Substitutions in a minibinder against a Clostridium phage tail assembly chaperone

The target is a phage tail assembly chaperone from Clostridium, or possibly one domain of it.

Target sequence: MINLNIKDVLENAGILDEKNSEKTKELEIASLKDIGDGKITIKSFDDETLDRIEKMSKTAFELNKNAVYQGCIEPNLKDKEFQEGLKCKANPLGVVRKMFSRAEVEMIATEIGKLSGMYQQKDMVKEIKN

Starting binder sequence: SVFRKFSEKEKAQFLAFALEKAKKFFSKEEVENMKEVSDEEFVEFYQEQAKEDEDVEEFLEEFLEEIENQ

All structures and binding effects here are computed predictions that would need confirming by experiment.

Together, K21V and Y46V make predicted binding far weaker than in the starting design. Binder K21, in helix 1, has no stable contact, whereas Y46, in helix 3, rests against target A90 and N91 and hydrogen-bonds to the A90 backbone. Valine has neither the reach nor the hydroxyl for this, so Y46V is the likelier cause. However, neither substitution is tested alone, and the mutant cannot be placed reliably on the target. The starting design remains the current lead.

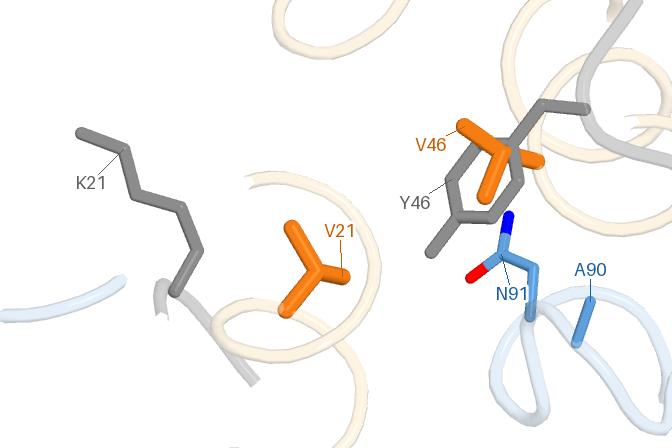
Y46V and K21V are overlaid on the starting pose, with old side chains in gray, new ones in orange, and target A90 and N91 in blue. Each close-up shows one of several predicted models, with close polar atoms joined by dashes; only those that persist from model to model count as bonds in the text.

With D53W, the modelled interaction is essentially undisturbed. Binder D53, in the loop before helix 4, gives up a salt bridge to target K65, and the tryptophan lies against target R97. Binder Q49 lets go of target N91, while binder F26 and F45 gain packing. These changes may roughly cancel, and the substitution is not kept.

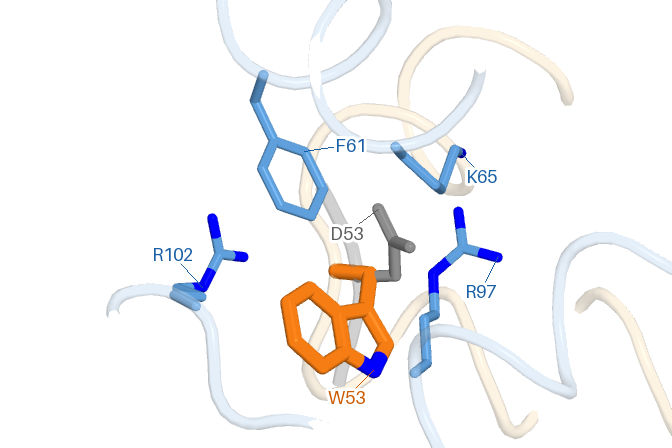
D53W is shown with target F61, K65, R97 and R102.

Predicted binding, given Q49E, stays about level. In helix 3, binder Q49 packs against target N91 and hydrogen-bonds to its side chain and backbone. Glutamate keeps only the side-chain bond, as might be expected when an amide donor is removed. New packing of binder F45 against target C88 and N91 may compensate. The current lead is unchanged.

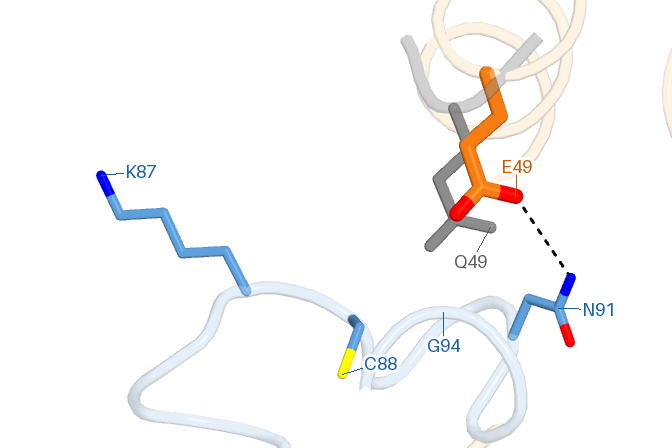
Q49E is shown with target K87, C88, N91 and G94.

Combining K24W and D53M makes computed binding weaker. Binder K24, in helix 1, only grazes target R52 and M56, while tryptophan settles against M56. Methionine at 53 exchanges the salt bridge to target K65 for contact with target R97, and binder D55 loses its hydrogen bonds to target T59 and E62. The added packing may not repay these polar losses, but neither substitution can be blamed alone. Both are set aside.

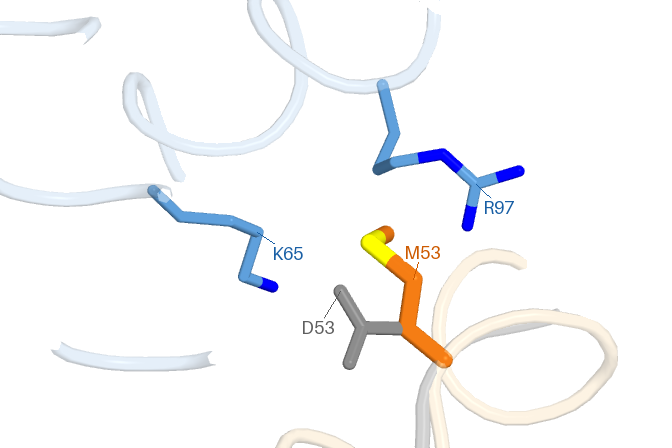
D53M is shown with target K65 and R97.

Due to M34Q, the predicted interaction is undermined. Binder M34, in helix 2, lies across target A90 and P92. Glutamine still meets P92 but replaces the A90 packing with a hydrogen bond to that residue's backbone. Alanine and proline offer a nonpolar surface, and the new bond probably does not cover the cost of taking an amide out of water. M34 stays.

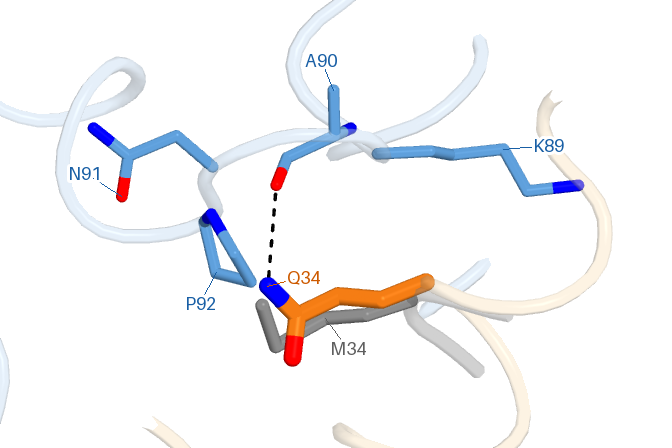
M34Q is shown with target K89, A90, N91 and P92.

Modelled binding to the target drops with D55E. Binder D55, in helix 4, hydrogen-bonds to target T59 and the backbone of target E62, packs against E62 and K65, and forms a salt bridge with K65. Glutamate keeps the T59 bond and the salt bridge and reaches target F61, but loses the backbone bond and the K65 packing. With charge unchanged, the extra length seems to be the problem, and the current lead keeps aspartate.

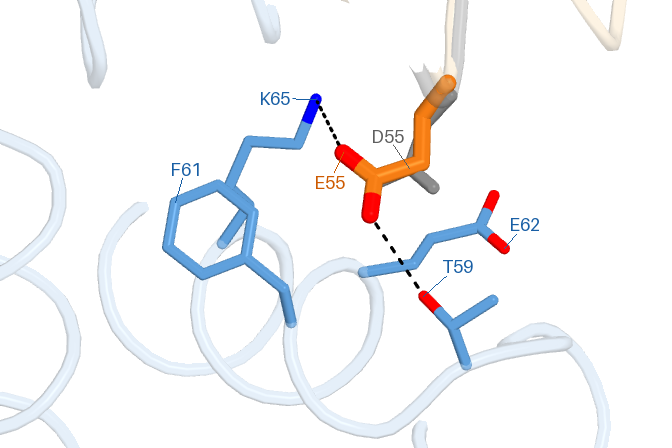
D55E is shown with target T59, F61, E62 and K65.

F26M with D55W makes predicted binding weaker. In the loop after helix 1, binder position 26 moves from target Y69 and P92 to P92 and L93. Tryptophan at 55 leans on target T59 and F61 but offers none of the aspartate's hydrogen bonds or its salt bridge to target K65. That loss is a plausible cause, in keeping with D55E, although this mutant alone cannot separate the substitutions. Neither is kept.

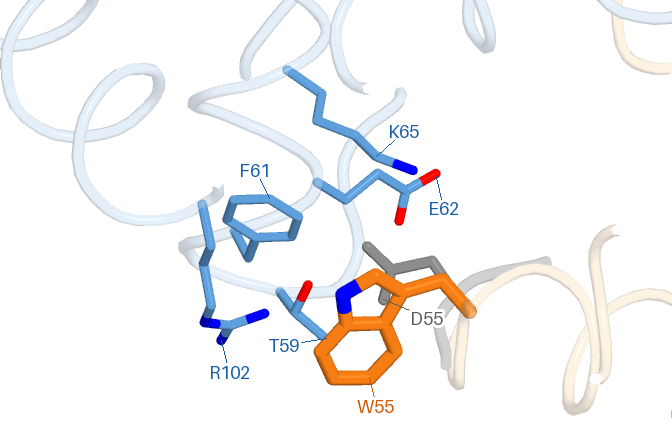
D55W is shown with target T59, F61, E62, K65 and R102.

Due to F26V and E30M, the computed interaction is severely undermined. In the current lead, binder F26 touches target Y69 and P92, while binder E30, in helix 2, hydrogen-bonds to Y69 and lies against it and target K78. The mutant has no dependable bound structure, so its contacts are unknown. Removing a ring and a hydrogen-bond acceptor together may leave too little hold around Y69. The pair is discarded.

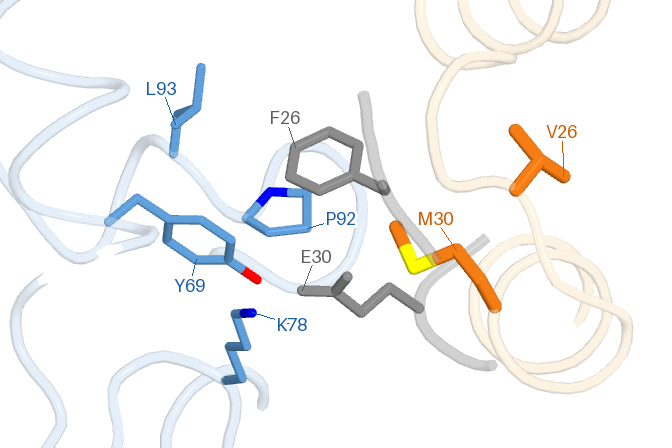
E30M and F26V are overlaid on the earlier design's pose, with target Y69, K78, P92 and L93.

Given E36D and Q49Y, binding is predicted to drop. Binder E36, in helix 2, forms salt bridges with target K80 and K89, but the shorter aspartate reaches only K89. Tyrosine at 49 abandons the hydrogen bonds to target N91 and rests on target G94. Either loss of polar contact could account for the result, and the current lead stands.

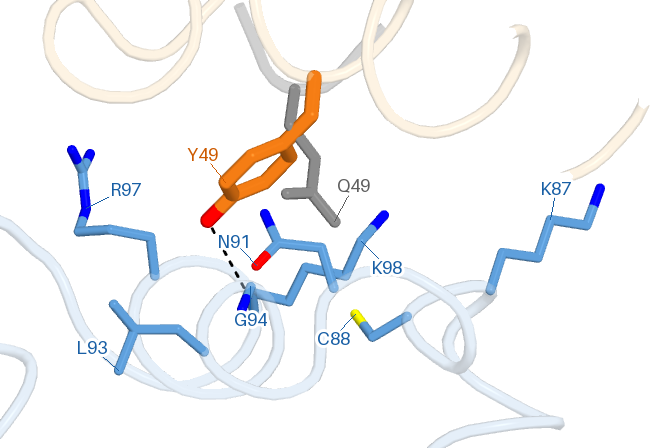
Q49Y is shown with target residues including N91, L93, G94 and R97.

F26M alone makes modelled binding little different. Methionine keeps the contact with target P92 and gives up the one with target Y69, so a flexible nonpolar chain appears to be an adequate replacement for the ring. This points to D55W as the main liability in the earlier mutant carrying both. F26M is not carried forward.

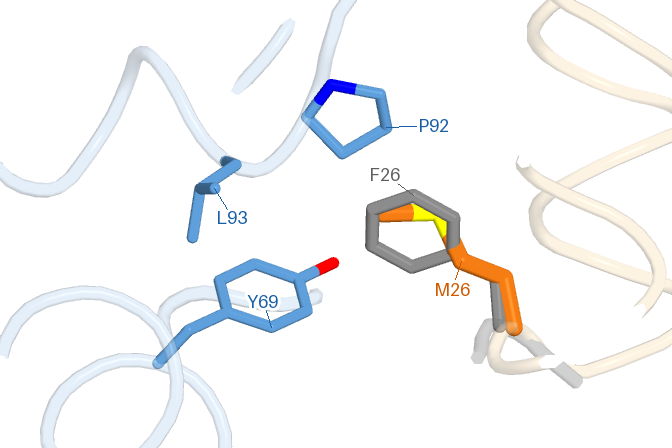
F26M is shown with target Y69, P92 and L93.

Due to F45L, the predicted interaction is reinforced. Binder position 45, in helix 3, sits against target K87 and A90 both before and after, so the contacts do not explain the gain. A smaller aliphatic side chain may simply fit this target loop more comfortably than a rigid ring. This mutant becomes the current lead.

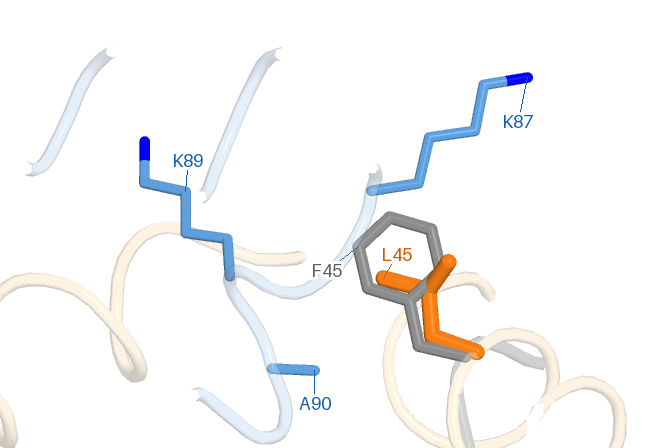
F45L is shown with target K87, K89 and A90.

With F25Q and E58A added to the current lead, computed binding rises. Binder F25, in helix 1, lies against target M56, N66 and Q70. Glutamine keeps the M56 contact and hydrogen-bonds to N66, which may suit this partly polar patch better. Binder position 58, in helix 4, has no lasting contact as either residue, and binder Q49 loses some of its contact with target N91. The N66 bond is the most visible explanation, but a contribution from E58A cannot be excluded. Both substitutions join F45L in the current lead.

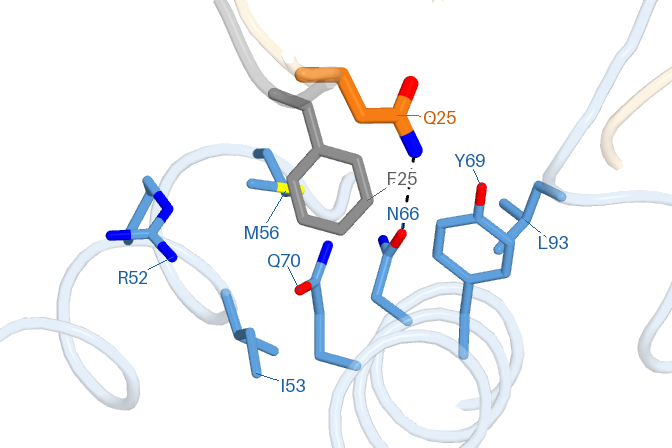
F25Q is shown with target residues including M56, N66, Y69 and Q70.

E62S makes no appreciable difference to predicted binding. Binder E62, in helix 4, forms a salt bridge with target K58, whereas serine makes no consistent contact. The bridge appears to contribute little, as is common for charge pairs that compete with water. The current lead retains E62.

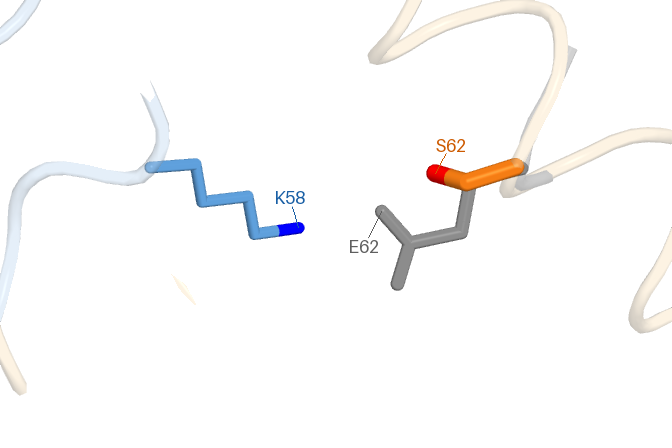
Binder E62S is shown with target K58.

Through L45I, the modelled interaction is reinforced. Isoleucine touches the same target residues as leucine, K87 and A90. Nearby, binder Q49 recovers its packing and side-chain hydrogen bond with target N91, and further off binder D55 gains packing against target E62. Branching closer to the backbone may seat helix 3 better on the target loop. I45 replaces L45 in the current lead.

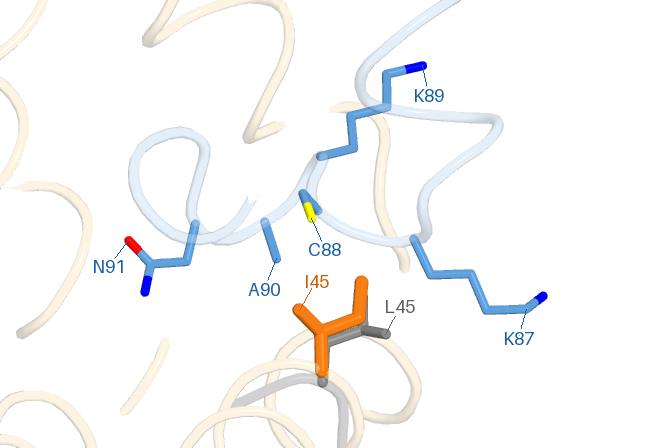
L45I is shown with target K87, C88, K89, A90 and N91.

Binding, given E52D, is expected to stay about level. Binder E52, at the end of helix 3, hydrogen-bonds through its backbone to target R97, while aspartate only brushes that arginine. The bond therefore seems dispensable, consistent with its loss in the similarly neutral Q49E mutant. The substitution is not adopted.

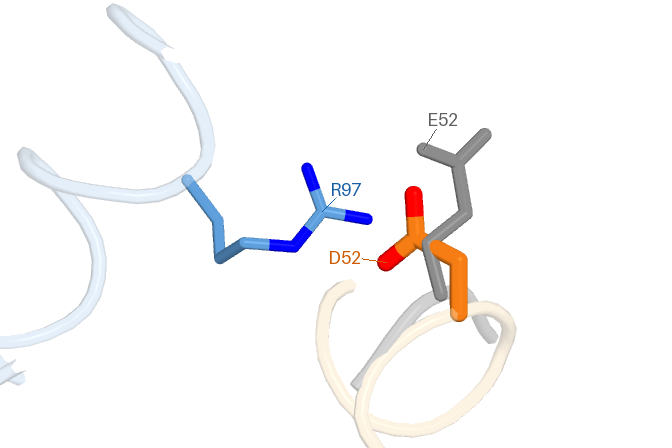
E52D is shown with target R97.

V37S and E62Q together leave predicted binding about the same. Binder V37, in the loop after helix 2, rests on target K89 and A90, which serine scarcely reaches. Glutamine at 62 turns the salt bridge with target K58 into a hydrogen bond. Meanwhile, binder N33 gains contact with target K89, and binder K21 no longer sits near the like charge of K58, so small gains may offset small losses. Neither substitution is kept.

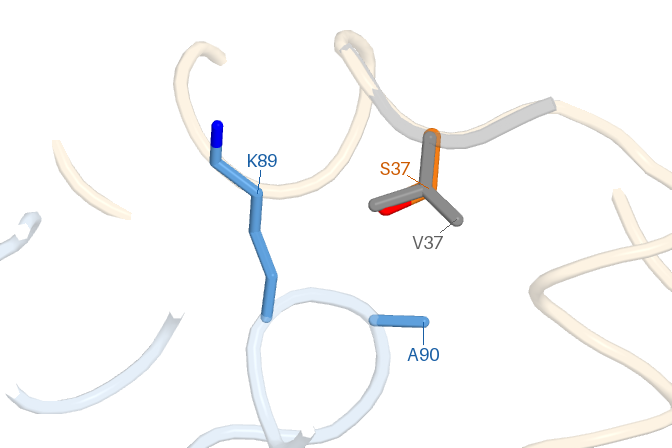
V37S is shown with target K89 and A90.

The best design overall carries F25Q, F45I and E58A relative to the start. Its predicted binding is far stronger, and its interface is modelled with confidence.

Final binder sequence: SVFRKFSEKEKAQFLAFALEKAKKQFSKEEVENMKEVSDEEFVEIYQEQAKEDEDVEAFLEEFLEEIENQ

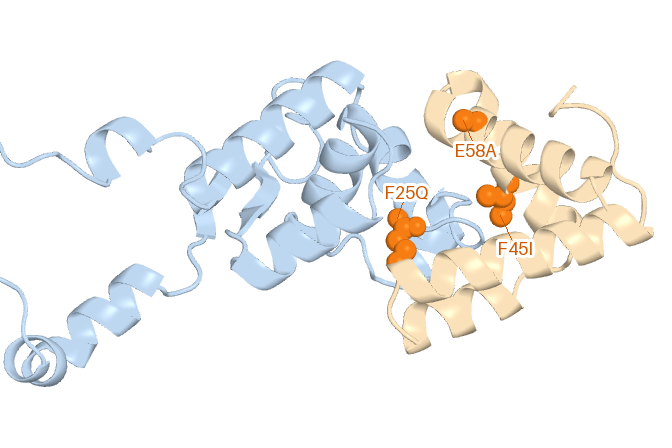
The whole final complex is shown with the target in pale blue, the binder in pale orange, and side chains that differ from the start as orange spheres.

The predictions favor a binder that covers target K87 to P92 with nonpolar side chains and polar contacts beside them. At binder position 45, isoleucine does better than leucine, and leucine better than phenylalanine. Position 34 prefers methionine to glutamine against target A90 and P92. Binder F42 and Y46 also meet A90, and Y46 seems worth preserving for its bond to the target backbone, though it is changed only in a pair. Position 49 accepts glutamine or glutamate as a partner for target N91, and glutamate at 36 has the reach to engage both target K80 and K89.

Along the target's T59 to Y69 stretch, the predictions favor well-placed polar groups: the short aspartate at binder position 55, glutamine at 25 facing target N66 (tested only with E58A), and probably glutamate at 30 facing target Y69. Position 26 takes phenylalanine or methionine against target P92. Binder positions 37, 52 and 62 tolerate the substitutions tried, and 53 tolerates tryptophan. The models argue against a longer or bulkier residue at 55, glutamine at 34, and the pairs K24W with D53M and E36D with Q49Y. They argue most strongly against K21V with Y46V and F26V with E30M, each of which removes both an aromatic contact and a hydrogen-bonding group from the interface.